Client: Which surface of the target does this binder cover?

Consultant: Mostly a set of beta strands and their adjoining loops, on an endonuclease/exonuclease/phosphatase domain-containing protein from Cajanus cajan. All structures and outcomes here are computed predictions, and real binding may differ.

Client: The target sequence is: MSCSATTSEFASHPQAISFTVVEGNKSWVCTAVYASPRVDLRQQGWAHLQELGGRVTMPWLVLGDFNEVMLSTECRGGRFSMARASQFLEVLNDCNLLDMGAKGLRFTWYRNHRGSVLAKRLDRAVCNVAWQAMFPEAYVENL

My starting design, a 70-residue minibinder, is: MRIEYISENIPLLIFDNGDDPADVLKKLIKEFEKYLKKGKKDIEVIIDASKMDKKVFKEFMKLILKILKR

The first step is p.Ile47His. Ile47, in the binder's third strand, packs against target Phe19 and makes backbone hydrogen bonds to target Thr20 and Val22. Does the mutation sacrifice binding strength?

Consultant: Yes, predicted strength falls sharply, and no reliable pose emerges. A polar ring probably suits the greasy Phe19 poorly and unsettles the strand pairing.

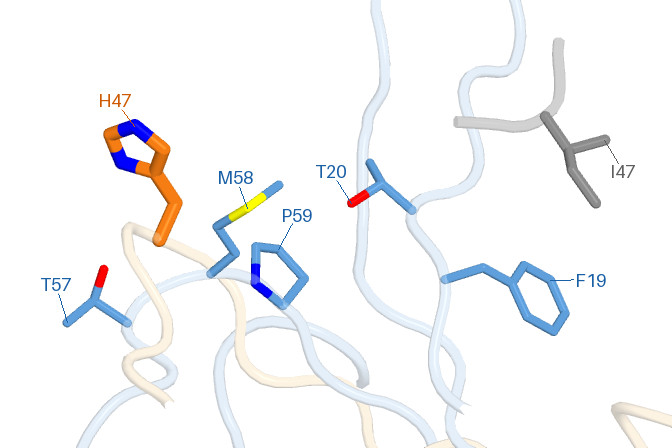
p.Ile47His overlaid on the earlier pose near target Phe19 and Thr20, with the old side chain gray, the new one orange and target residues blue. Here and below, any dashes link polar atoms that lie close in one sampled model; a bond that most other predictions lack is treated as absent in the text.

Client: Leu68, in the binder's second helix, rests on target Ala32, Val33 and Tyr34. Would p.Leu68Tyr mature affinity?

Consultant: No, it erodes predicted affinity. Tyrosine keeps target Tyr34 and reaches Ile17 but loses Ala32 and Val33, suggesting that the ring fits less well than leucine.

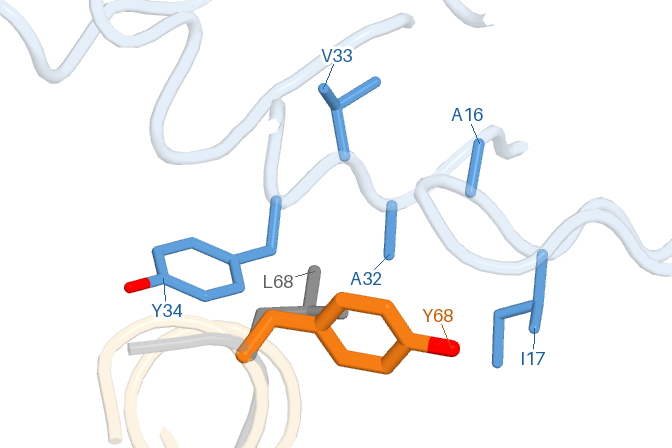
p.Leu68Tyr, with the old binder overlaid on the new pose, near target Ile17, Ala32, Val33 and Tyr34.

Client: The binder's loop residue Ser50 hydrogen-bonds to the backbone of target Gly24. How does p.Ser50Asn fare?

Consultant: About equally, by prediction. Asparagine keeps that bond and touches target Glu23, while gains and losses elsewhere may cancel. Ser50 stays.

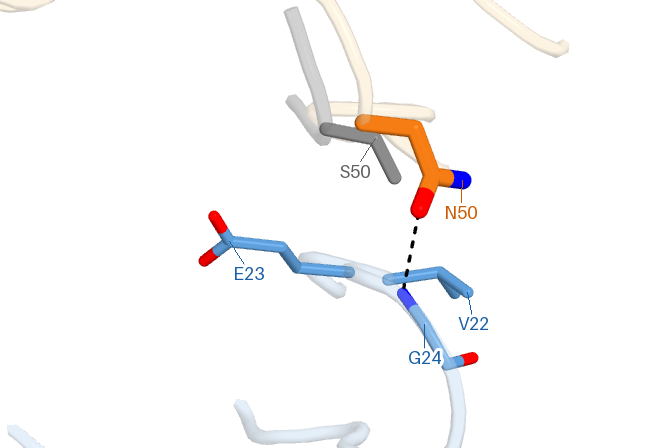
p.Ser50Asn beside target Val22, Glu23 and Gly24.

Client: Consider p.Ile43Thr/p.Ile46Val. Loop residue Ile43 grazes target Glu9, and strand residue Ile46 lies against target Thr20. Does the pair raise, lower or preserve binding?

Consultant: It raises predicted binding, and both mutations enter the working design. Thr43 brushes target Ser8 and Phe10, and Val46 still meets Thr20. Binder Glu44 now also packs on Thr20, and binder Ile64 on target Ala32. Smaller side chains may let the binder settle closer, though this step cannot divide the credit.

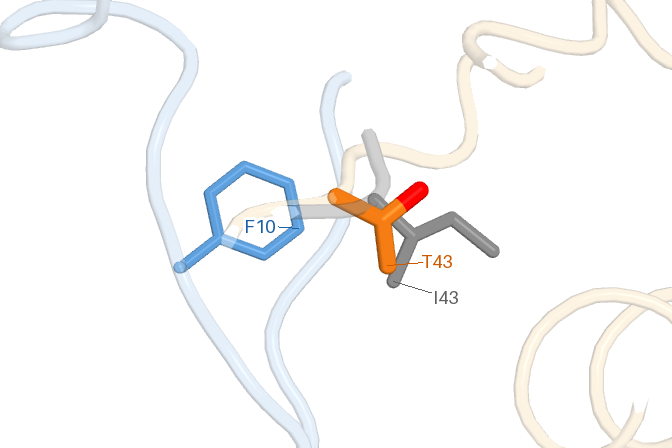
p.Ile43Thr beside target Phe10.

Client: Met61, in the second helix, contacts target Cys30 and Leu63. How would you classify binding with p.Met61Gly?

Consultant: Greatly decreased in the prediction, with no dependable pose. Glycine removes the hydrophobic side chain and probably weakens the helix too.

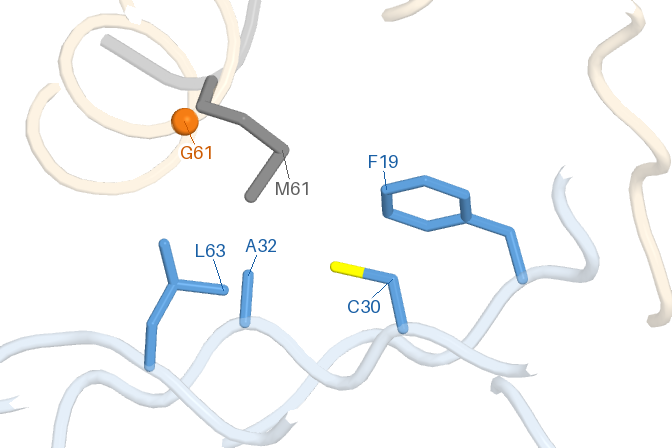
p.Met61Gly among target Phe19, Cys30, Ala32 and Leu63.

Client: Val46 sits on target Thr20. Does the reversion p.Val46Ile sacrifice strength?

Consultant: Yes, predicted strength drops. Isoleucine also packs on Thr20, so the contacts offer little explanation, but with Thr43 present valine is the preferred residue.

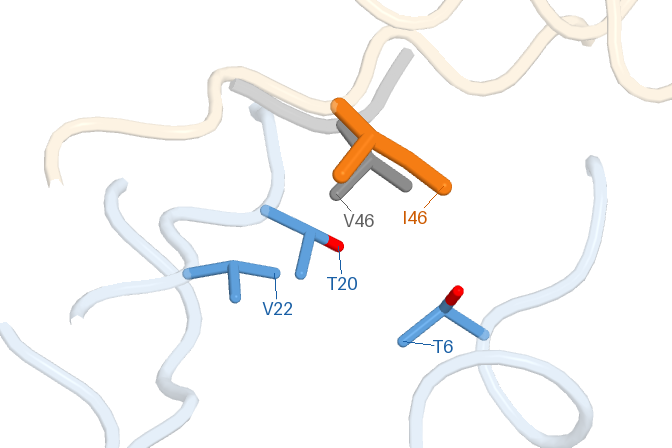
p.Val46Ile near target Thr6, Thr20 and Val22.

Client: Leu36, in the first helix, only skims target Ser12. Would p.Leu36Ile mature affinity?

Consultant: No, modelled affinity stays flat. Isoleucine meets Ser12 more fully, but a hydrocarbon probably gains little against a small polar residue. Leu36 stays.

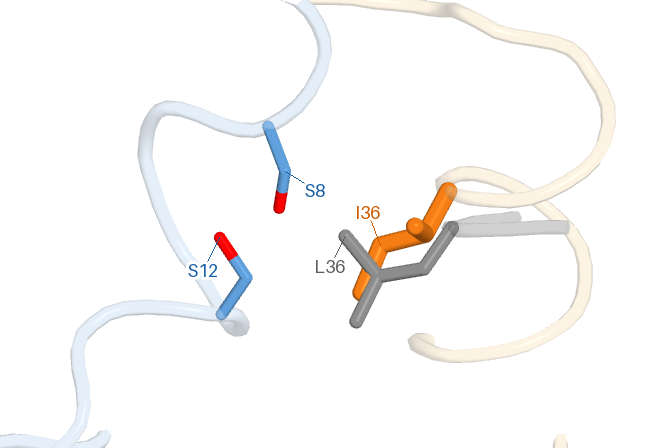
p.Leu36Ile near target Ser8 and Ser12.

Client: How does p.Leu36Phe/p.Asp48Thr fare? Leu36 has that light touch on target Ser12, and Asp48, in the third strand, hardly reaches target Val22.

Consultant: Far worse, by prediction, with no credible pose. The ring might crowd the first helix, or losing aspartate might disturb the end of the strand. Neither mutation can be singled out.

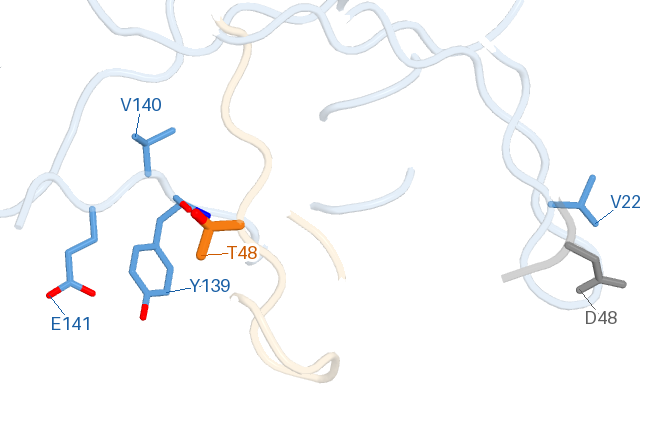
p.Asp48Thr overlaid on the earlier pose near target Val22, Tyr139, Val140 and Glu141.

Client: Consider p.Leu68Ile. In the working design, Leu68 covers target Ala16, Ile17, Ala32, Val33 and Tyr34. What happens to binding?

Consultant: It is predicted to fall steeply. Isoleucine keeps these contacts except Ala16, while binder Glu44 stops packing on target Thr20 and binder Ile64 leaves target Ala32. Branching next to the backbone is less comfortable in a helix and may shift it. Together with the tyrosine result, this suggests that leucine's shape matters.

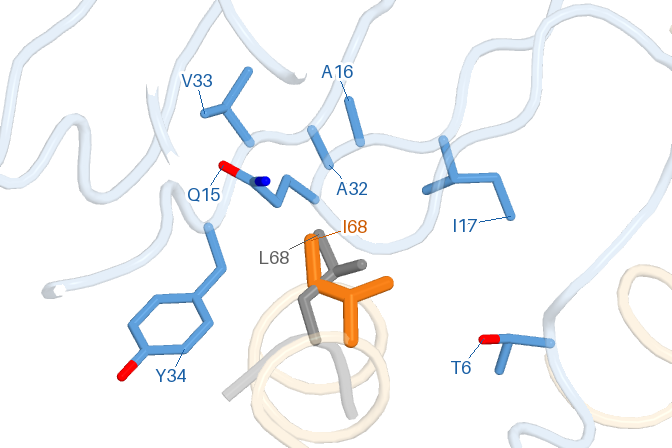
p.Leu68Ile near target Ala16, Ile17, Ala32, Val33 and Tyr34.

Client: Ile47 and the second helix's Phe60 both press on target Phe19. How would you classify binding with p.Ile47Glu/p.Phe60Val?

Consultant: Greatly decreased in the model, which finds no convincing pose. A charge beside Phe19 and less hydrophobic cover could each hurt. This fits the histidine result, but the two effects are not separated.

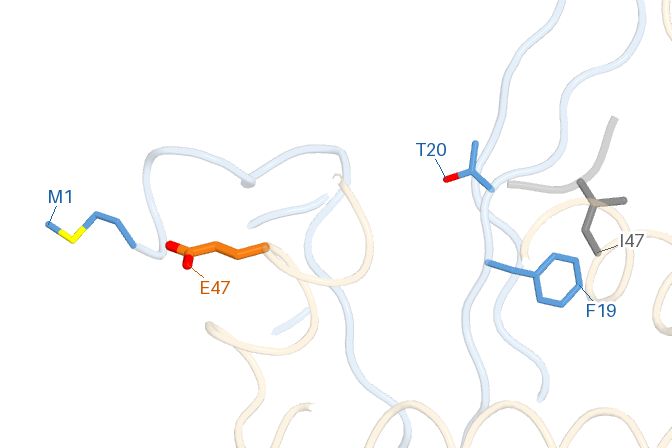
p.Ile47Glu overlaid on the earlier pose near target Met1, Phe19 and Thr20.

Client: Does p.Asn17Asp/p.Asp42Val sacrifice strength? Both sit in binder loops, Asn17 with no stable target contact and Asp42 near the like-charged target Glu9.

Consultant: Yes, predicted strength declines. Asp17 makes no lasting contact either, and Val42 just grazes target Glu9 and Ala11. The charge repulsion goes, but so does packing by binder Leu28, Glu44 and Ile64, while binder Val45 and Met61 pick up target Phe19. Either mutation might reshape its loop.

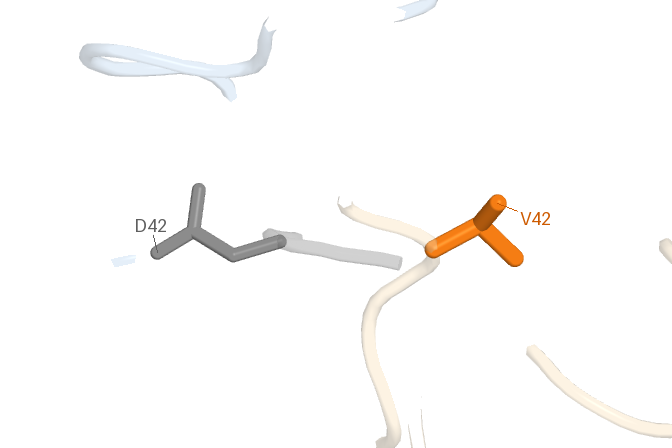
p.Asp42Val, with the old binder overlaid on the new pose and no target residue near enough to draw.

Client: Back to Met61, against target Cys30 and Leu63. Would p.Met61Ile mature affinity?

Consultant: Yes, predicted affinity improves, and Ile61 joins the working design. It keeps target Leu63 but gives up Cys30, and binder Leu65 gains target Val33, although some packing by binder Glu44 and Leu68 is lost. Isoleucine may supply the hydrophobic bulk that glycine lacks, with less flexibility than methionine.

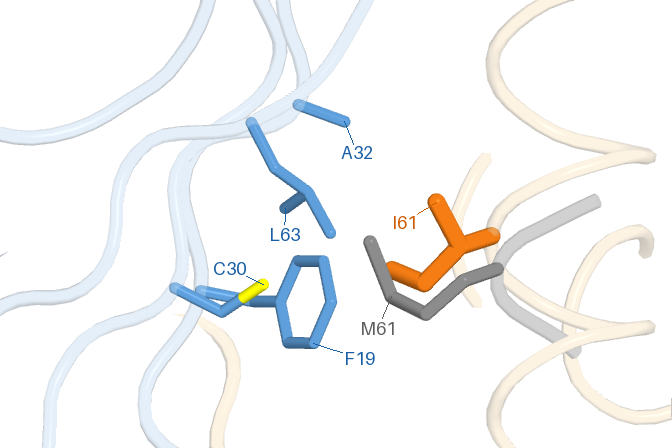
p.Met61Ile among target Phe19, Cys30, Ala32 and Leu63.

Client: Ser50 still bonds to the backbone of target Gly24. How does p.Ser50Asn fare in this working design?

Consultant: Far worse, by prediction. Asparagine again keeps the bond and touches target Glu23, so local contacts do not explain the difference. A mutation tolerated in one background can evidently be costly in another.

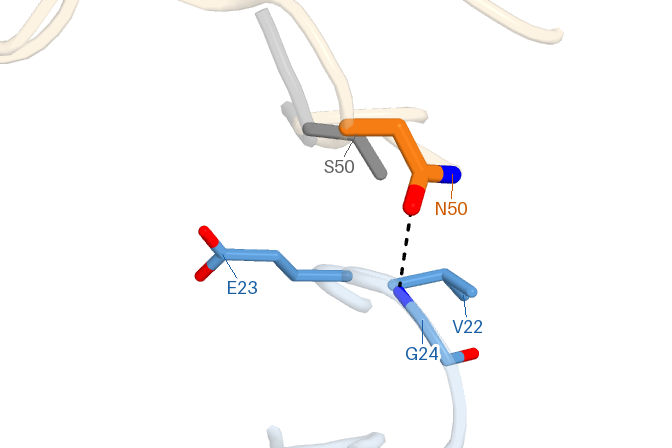
p.Ser50Asn beside target Val22, Glu23 and Gly24.

Client: Consider p.Lys34Glu/p.Ser50Asp. Lys34, in the first helix, has no consistent target contact, and Ser50 has its bond to target Gly24. Which way does binding move?

Consultant: Sharply down, in the prediction. Glu34 stays out of contact and Asp50 keeps the bond, but binder Glu44 loses its hydrogen bond to target Thr20 and finds the Glu9 backbone. Added negative charge, particularly near target Glu23, could be unfavorable, though either mutation may be responsible.

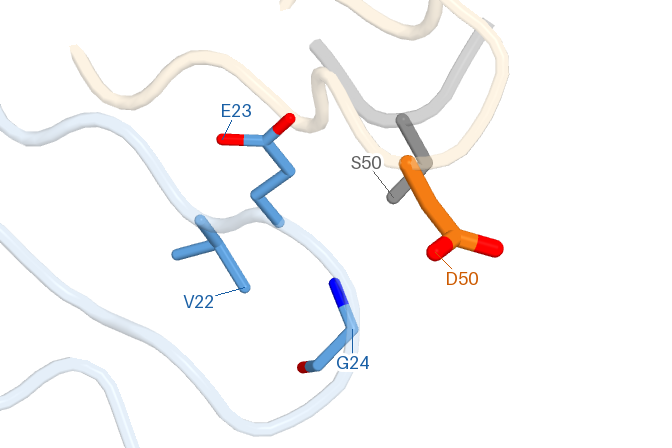
p.Ser50Asp beside target Val22, Glu23 and Gly24.

Client: Ile67, in the second helix, makes no regular contact with the target. How would you classify binding with p.Ile67Tyr?

Consultant: Increased, by prediction, so Tyr67 is carried forward. Its longer aromatic side chain reaches target Ile17, probably extending the hydrophobic interface.

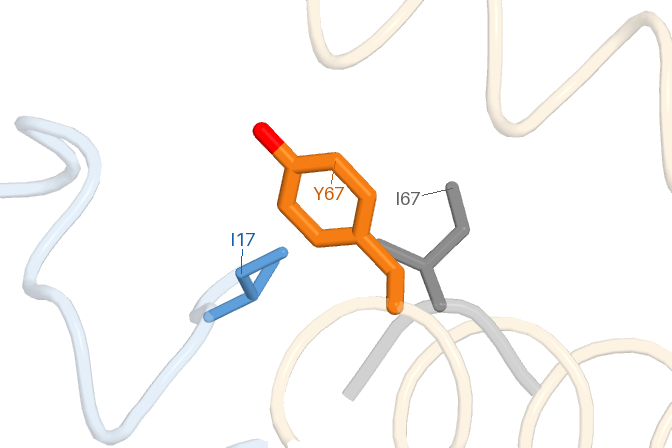
p.Ile67Tyr beside target Ile17.

Client: Val45, in the third strand, shares a backbone hydrogen bond with target Thr20. Does p.Val45Ile sacrifice strength?

Consultant: Yes, predicted strength is reduced, and Val45 stays. The bond survives and no new contact appears, leaving the cause unclear.

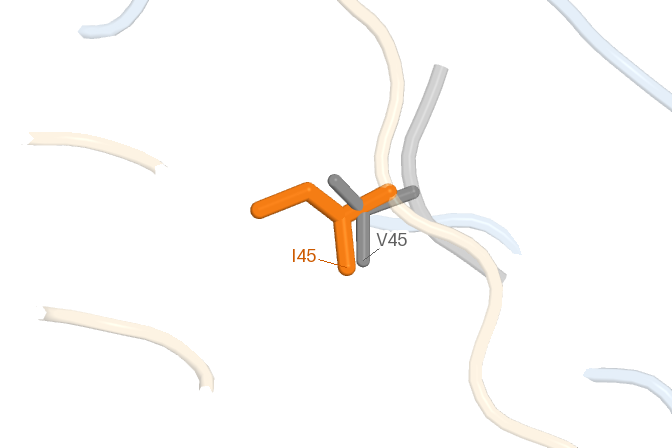
p.Val45Ile, with no target residue near enough to draw.

Client: Which design comes out best?

Consultant: The one carrying p.Ile43Thr/p.Ile46Val/p.Met61Ile/p.Ile67Tyr. It is predicted to bind far better than the start, with a confidently modelled interface.

Its sequence is: MRIEYISENIPLLIFDNGDDPADVLKKLIKEFEKYLKKGKKDTEVVIDASKMDKKVFKEFIKLILKYLKR

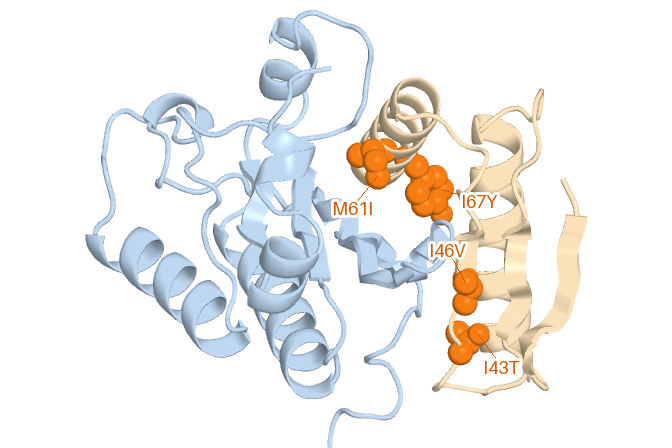
The final complex, with the target pale blue, the binder pale orange and side chains that differ from the start as orange spheres.

Client: So what does this target want from a binder?

Consultant: The predictions favor a paired strand beside a hydrophobic helix face. Binder Val45, Ile47 and Ala49 make backbone bonds to target Thr20 and Val22, and Ser50 bonds to Gly24. Binder Leu28, Ile47, Phe60 and Ile64 cover target Phe19. Along the second helix, Phe57 meets target Trp28, Ile61 meets Leu63, Tyr67 meets Ile17, and Leu68 spans the patch from Gln15 to Ile17 across to Val33 and Tyr34.

On the binder, they favor valine at 45 and 46, hydrophobic isoleucine at 47 and 61, small polar serine at 50, an aromatic at 67 and leucine at 68. They argue against polar or charged residues facing target Phe19, glycine at binder position 61, and isoleucine or tyrosine at 68. Asparagine at 50 is risky, as is extra negative charge in the pairing tried here.